# Shaping a minibinder against spermine synthase

A methionine is the landmark of this site on spermine synthase, an enzyme of polyamine synthesis, here from the Pentapetalae group of flowering plants. It sits on a strand that pairs with a strand of the 78-residue binder, offering both backbone hydrogen bonds and a greasy side chain.

Target sequence: MGDISCSNGISSGNGVNGKSHSSLNGYRKSCWYEEEIEENLRWCFALNSILHTGASQYQDIALLDTKPFGKALVIDGKLQSAEVDEFIYHESLVHPAFLHHSSPKTVFIMGGGEGSTAREILRHKTVEKVVMCDIDEEVVEFCKAYLVVNREAFCDPRLEVIINDARAELENWKGVL

Starting binder sequence: MLLLERELEKYEAFAESIAEMLREKFGDDVKIIPVGGLPYIIFGDVIVIPDGFDDDNSFTSASSLRRAFRLRLLRRLR

Computed backbone of the complex, before any changes:
Amino acid sequence: MGDISCSNGISSGNGVNGKSHSSLNGYRKSCWYEEEIEENLRWCFALNSILHTGASQYQDIALLDTKPFGKALVIDGKLQSAEVDEFIYHESLVHPAFLHHSSPKTVFIMGGGEGSTAREILRHKTVEKVVMCDIDEEVVEFCKAYLVVNREAFCDPRLEVIINDARAELENWKGVL
Amino acid sequence: MLLLERELEKYEAFAESIAEMLREKFGDDVKIIPVGGLPYIIFGDVIVIPDGFDDDNSFTSASSLRRAFRLRLLRRLR
């Protein structure tokens, strides 16, 4: 689970992180994000600020301005995507399917409330409909509001956002083959 | 590469579970196509992409898969 810690001024050196830096008003504030990614392995990186936070009945959401990765989306203390490299993941997730299927018309995204998967799908002009089915309306609204790179995708008339369990939505899917 | 492979196995199992459910409704035309090692569920004019990190079915491996993918790519770009 990820943690955000900040310190003001110079620490005594007896703390866990050993040292810190003062903040902007004549001394530097040092804020770090840290996450255990597996047993005995953590990573951490410095923050410029915490841009936005939110919560739902399912999960906590944050958008962090990070020094090494640009803006980063964190959900339940786990880094989901970062500005500098999210396109690599989303392009790799989406575009190979379109090389394999000659003329897909409908894409159903299970989850994807960040909007980046839909953004990449919508680059394909043969696509007539994209269904994004995410259980968490707060994640969708948070990302729509704050992930500027995806605002055009959220406004695309081919995109339908459904708030539901995606497995249940597929079980009741009334689409035509 | 063991971490990525392990996460891909979990992702493939999830995709197969969804494909089996869809076959009960839409018949045997539901296929999983592994392109570049990523499973895609395809039937008719439809592609289904599992991108639900941290959904209620406890499939946190999708989040771990994204992380393993990113760490590998960042290391190669250095």

All structures and effects on binding here are a prediction model's presumably reasonable guesses, not measurements.

That methionine is the target's Met110. The binder's third strand, including Ile47 and Ile49, runs alongside it. The binder's first helix lies against target Arg167, Leu170 and Glu171, while its second helix reaches target Gln80, Asp85 and Tyr89. Each candidate carries replacements in the binder, chosen by a script, and is compared with the baseline, the best design up to that point.

## K25V+I33S+G44I+D56L

Predicted binding after K25V+I33S+G44I+D56L is far worse than that of the baseline. The model cannot place this candidate reliably, so only the old contacts can guide us. Binder Lys25 hydrogen-bonds to the backbone of target Glu171, Ile33 rests on target His100, and the Gly44 backbone bonds to target His101. Binder Asp56 has no regular partner.

Valine cannot make lysine's side-chain bond, serine offers less nonpolar surface, and isoleucine may strain a loop built around glycine. Any of these could matter. The starting design remains the baseline.

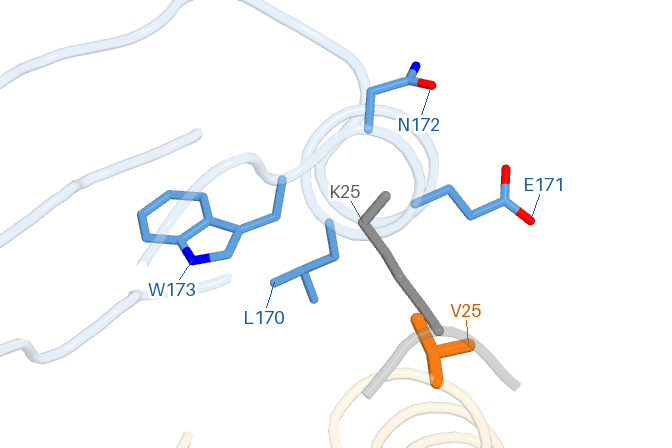
K25V with the candidate laid onto the earlier design's pose, near target Leu170, Glu171, Asn172 and Trp173; in close-ups the old side chain is gray, the new one orange and target residues blue. Here and below, any dashes link polar atoms that lie close in one sampled model; the text goes by what most predictions agree on, which may be fewer bonds.

## R66T

With R66T in place, predicted binding stays about level. Arg66, on the binder's second helix, forms a salt bridge with target Glu114, bonds to the backbone of Gln80 and lies against Tyr89. The short threonine keeps only the Tyr89 contact. The polar links may be worth less than they appear, since charged groups must shed water to pair. The baseline keeps arginine.

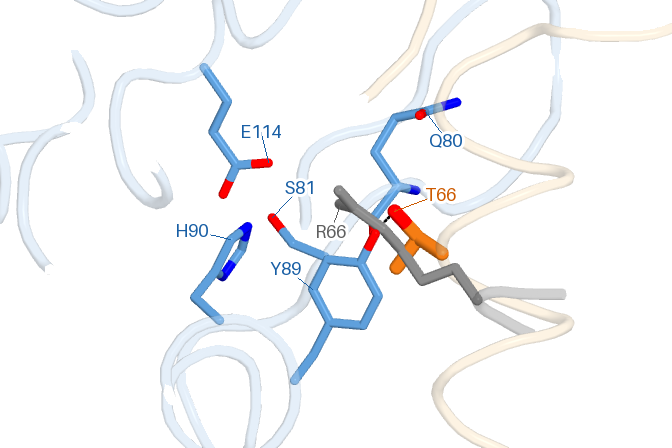
R66T beside target Gln80, Tyr89 and Glu114.

## V35E

What V35E does, in the model, is leave binding roughly as it was. Val35, on the binder's first strand, touches target Pro96 and His100, whereas glutamate makes no lasting contact. Meanwhile binder Tyr40 picks up target Pro96, which may compensate. The replacement is not kept.

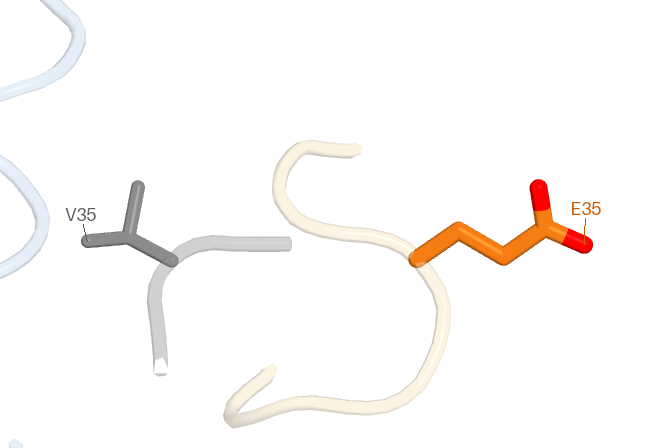
V35E with the old binder laid onto the new pose, where no target residue is close enough to be drawn.

## G52S+D56V+R70H+L73Y

Our model suggests that G52S+D56V+R70H+L73Y has little effect on recognition of the target. On the binder's second helix, His70 trades arginine's salt bridge with target Asp85 for a hydrogen bond and adds contact with target Trp43, Ser81 and Ala82. Tyr73 meets target Ile88, as leucine does.

In the binder's loop, Ser52 preserves the backbone bond to target Met110 and also touches Gly111, while position 56 stays clear of the target. A longer roster of contacts need not mean a better design, and the baseline stands.

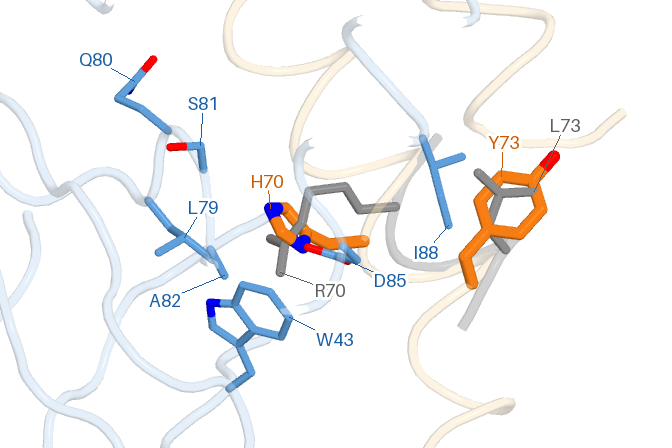
R70H and L73Y among target Trp43, Leu79, Asp85 and Ile88.

## V35I+A62S

The V35I+A62S candidate is expected to gain affinity for the target. Binder Ile35 retains target Pro96 and His100 and, being one carbon larger than valine, also reaches Ala97. In the binder's loop, Ser62 donates or accepts a hydrogen bond with target Gln80, which alanine's side chain cannot do.

Both changes make chemical sense, but they arrive together, so neither can claim the gain. This candidate becomes the baseline.

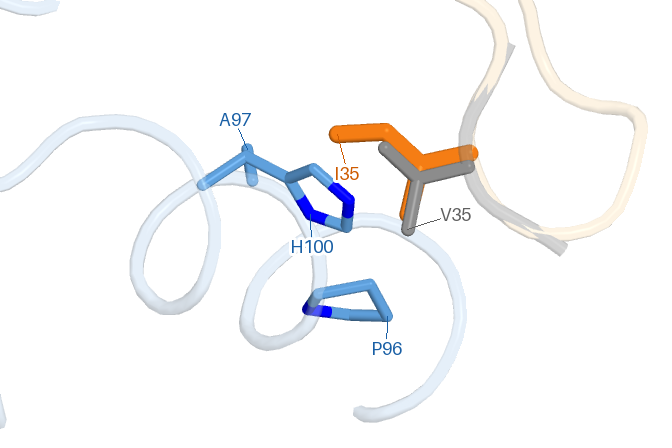
V35I against target Pro96, Ala97 and His100.

## D55E

Computed binding after D55E is on par with that of the baseline. This binder loop position has no persistent partner as either aspartate or glutamate. Lengthening the side chain while keeping its charge apparently changes little, and Asp55 stays.

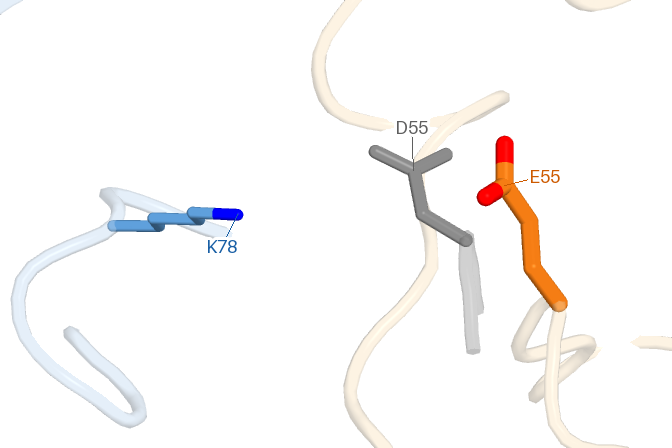
D55E near target Lys78.

## M21Q

With M21Q in place, modelled binding holds steady. Met21, on the binder's first helix, lies across target Arg167, Leu170 and Glu171, and the more polar glutamine retains only Glu171. Binder Ile18 now touches target Leu170, perhaps covering the loss. The bond from binder Ser62 to target Gln80 also disappears, suggesting that it is dispensable. The baseline is unchanged.

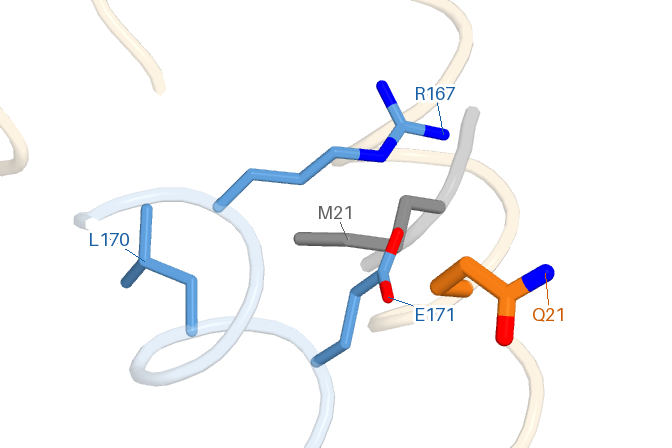
M21Q beside target Arg167, Leu170 and Glu171.

## D55E+L65R+R75I+R78H

The computed effect of D55E+L65R+R75I+R78H is to leave binding much as it was. On the binder's second helix, Leu65 only grazes target Tyr89, and Arg75 only grazes target Leu41. Their successors lose even those contacts, and binder positions 55 and 78 remain unengaged. There seems to be little to lose here, and none of these replacements is retained.

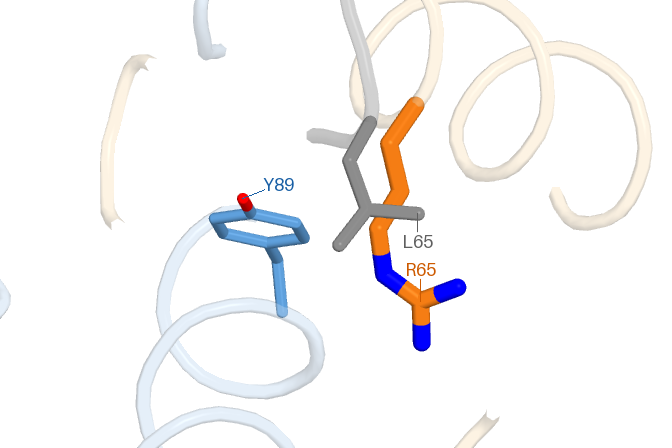
L65R near target Tyr89.

## L38F

Our model suggests that L38F enhances recognition of the target. Position 38, on the binder's second strand, meets target Leu93 before and after. The broader aromatic ring may cover that nonpolar side chain more fully, although the unchanged partner does not establish this.

Elsewhere, binder Arg75 gains a salt bridge with target Glu38, and binder Ser62 moves its contact from target Gln80 to Ile75. Whatever the mechanism, a single replacement accounts for this gain, and Phe38 joins the baseline.

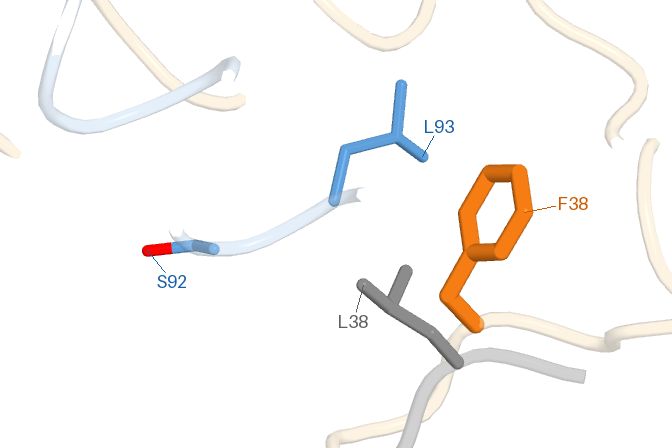
L38F beside target Ser92 and Leu93.

## L2S+S17E+M21I+P50I

The L2S+S17E+M21I+P50I candidate is predicted to gain affinity. On the binder's first helix, Glu17 turns serine's hydrogen bond with target Arg167 into a salt bridge. A turn along, Ile21 keeps target Arg167 and Glu171 but lets go of Leu170.

Binder Ile50 brushes target Leu93 and Met110, where proline brushes only Met110. Isoleucine also suits a strand better than proline does. Binder position 2 stays out of the interface. Charge pairing and a more regular strand are both plausible causes, but neither is tested alone. All four replacements are carried forward.

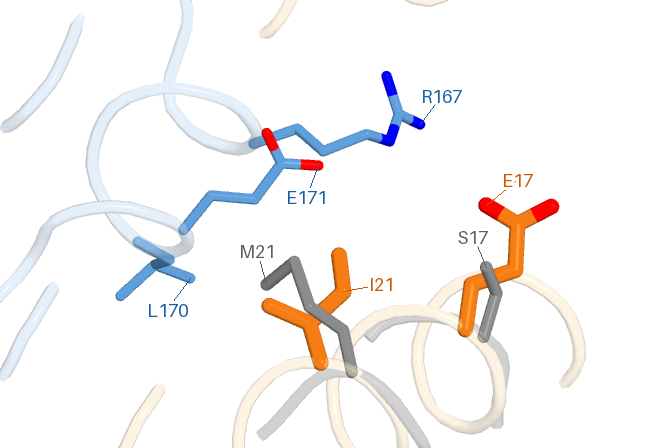
M21I and S17E facing target Arg167, Leu170 and Glu171.

## R66K

Predicted binding after R66K is about equal to that of the baseline. Binder Lys66 keeps the salt bridge to target Glu114 and still lies against Gln80 and Tyr89, but loses arginine's hydrogen bonds to Gln80. As with threonine, those bonds appear to be optional. Arg66 remains.

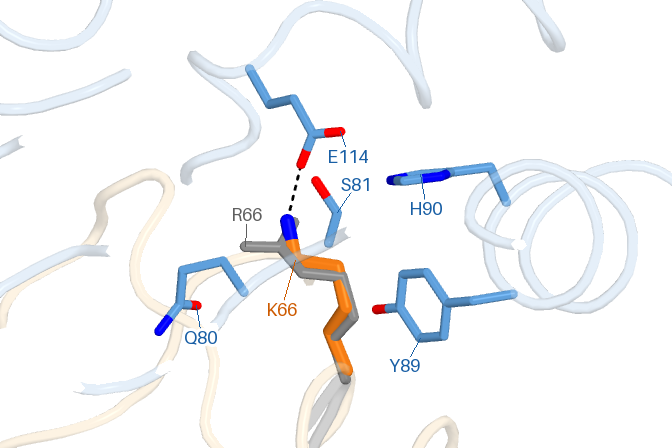
R66K among target Gln80, Tyr89 and Glu114.

## L22H+F38L+D55K+R67S

With L22H+F38L+D55K+R67S in place, predicted binding falls. Binder Phe38 by now covers target Tyr89, Ser92 and Leu93, whereas leucine only skims Leu93. Binder Ser67 reduces arginine's salt bridge with target Glu35 to a hydrogen bond and loses Lys78 and Gln80, though it still bonds to the Leu79 backbone.

Binder His22 gains a hydrogen bond to the backbone of target Leu170, and Lys55 loses aspartate's faint contact with target Lys78. Undoing L38F is a natural suspect, given its earlier benefit, but the others may contribute. The baseline holds.

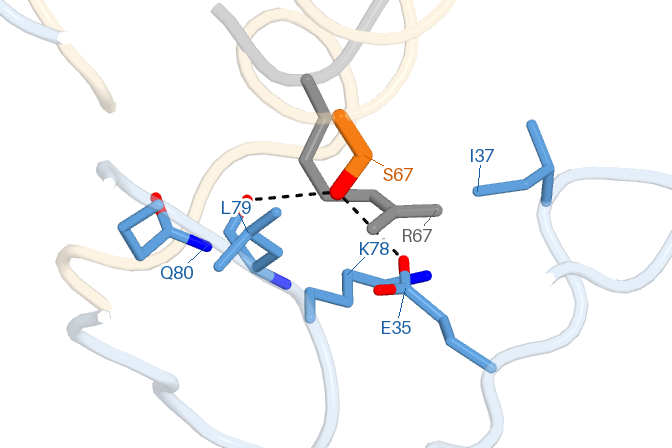
R67S near target Glu35, Lys78, Leu79 and Gln80.

## I18K+F43L+R70Q+L71A

What I18K+F43L+R70Q+L71A does, by prediction, is reduce binding sharply. Binder Ile18 rests on target Met110. Lysine gives up that nonpolar contact and, although it pairs with target Glu171, puts positive charge close to target Arg167.

Binder Gln70 has a hydrogen bond to target Asp85 in place of the salt bridge, and Ala71 offers target Ile37 and Trp43 less surface than leucine. Binder Leu43 meets target Leu177, where phenylalanine only brushes Trp173. Since position 70 has lost its salt bridge before without an evident penalty, Lys18 is the likelier suspect of the two, but no cause is isolated. The candidate is set aside.

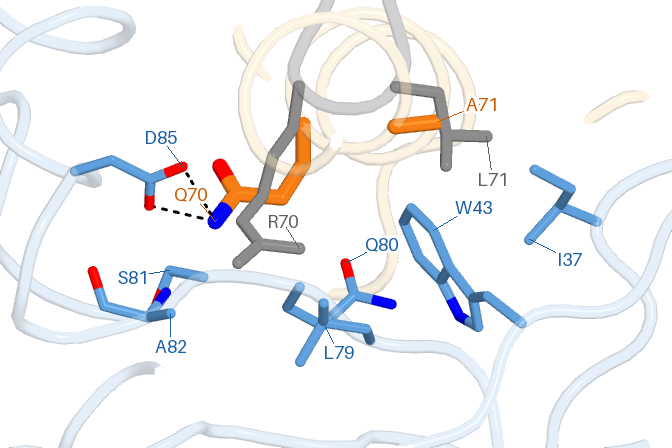
R70Q and L71A among target Ile37, Trp43, Leu79 and Asp85.

## F43L+R75T

Our model suggests that F43L+R75T scarcely affects recognition of the target. Binder Leu43 again reaches target Leu177, while Thr75 gives up the salt bridge with target Glu38. Unless these effects cancel, neither matters much, so F43L alone is unlikely to explain the preceding drop. The baseline keeps Phe43 and Arg75.

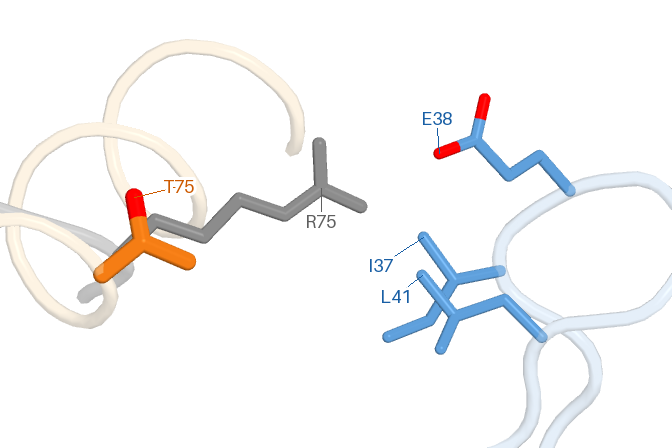
R75T near target Ile37, Glu38 and Leu41.

## D54N

The D54N candidate is expected to gain affinity. Asp54, in the binder's loop, has no consistent partner, and asparagine comes only lightly against target Tyr58 and Gln59. Binder Phe38 even loses target Tyr89 and Ser92, so the contacts do not explain the gain well. Removing a charge from this aspartate-rich loop might ease repulsion within it. Asn54 enters the baseline.

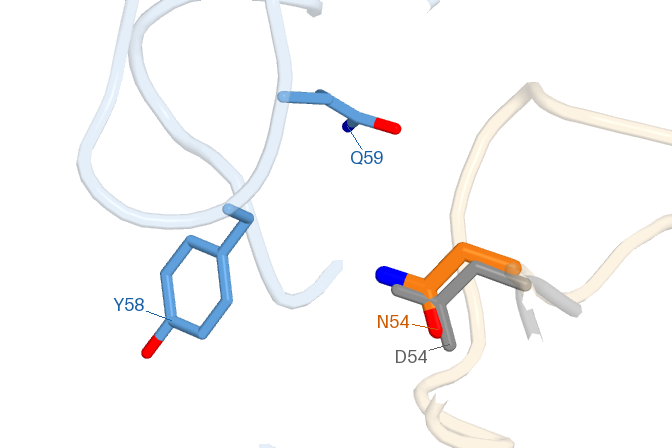
D54N beside target Tyr58 and Gln59.

## L65Y

Computed binding after L65Y is worse than that of the baseline. Like leucine, binder Tyr65 makes only glancing contact with target Tyr89. Nearby, binder Arg67 loses target Leu79 and Gln80, although binder Phe38 regains target Tyr89 and Ser92. The ring may unsettle the second helix without adding a useful contact of its own. Leu65 stays.

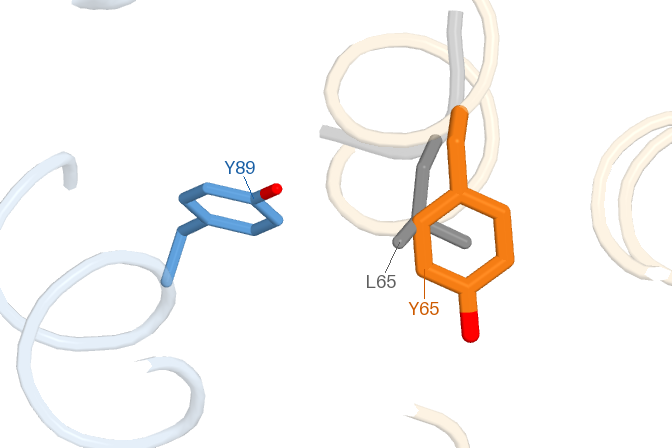
L65Y near target Tyr89.

## The resulting design

The best design is the D54N candidate, which carries L2S+S17E+M21I+V35I+L38F+P50I+D54N+A62S relative to the start. It is predicted to bind far better than the starting design, and the model is confident in its interface.

Final binder sequence: MSLLERELEKYEAFAEEIAEILREKFGDDVKIIPIGGFPYIIFGDVIVIIDGFNDDNSFTSSSSLRRAFRLRLLRRLR

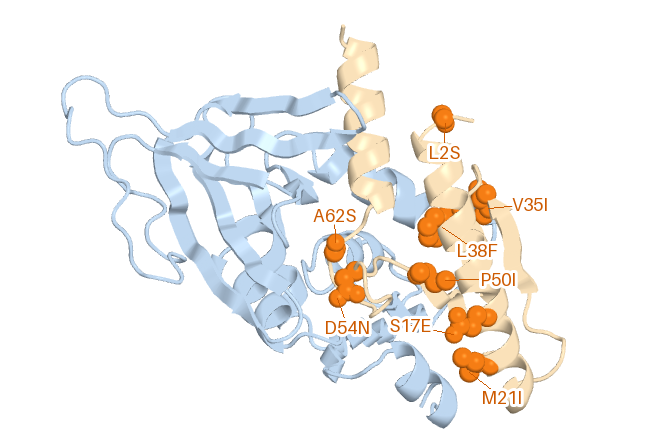
The whole final complex, with the target pale blue, the binder pale orange and side chains that differ from the start as orange spheres.

## What this target wants from a binder

The predictions favor a paired strand surrounded by nonpolar side chains. Binder Asp45, Ile47, Ile49, Asp51 and Gly52 make backbone bonds along the target from Lys105 to Met110. Most are never replaced, so their importance is inferred from the structures. Around them, the favored design places Ile18 on target Met110, Phe38 and Tyr40 on target Leu93, and Ile35 on target Pro96 and His100. Of these, only Phe38 shows a benefit on its own, and position 35 also tolerates glutamate.

Among polar positions, the predictions favor neutral asparagine over aspartate at binder position 54. Glu17 opposite target Arg167, Ile21 and Ile50 belong to a favorable group, as does Ser62. The binder's second helix pairs Arg66, Arg67, Arg70 and Arg75 with target Glu114, Glu35, Asp85 and Glu38, respectively, but all except Arg67 are replaced in some candidate at little predicted cost.

The clearest single replacement to avoid is tyrosine at binder position 65. The predictions also suggest caution about putting positive charge at position 18, shrinking Phe38, Arg67 or Leu71, and disturbing Lys25, Ile33 or Gly44, although those warnings come from combined replacements.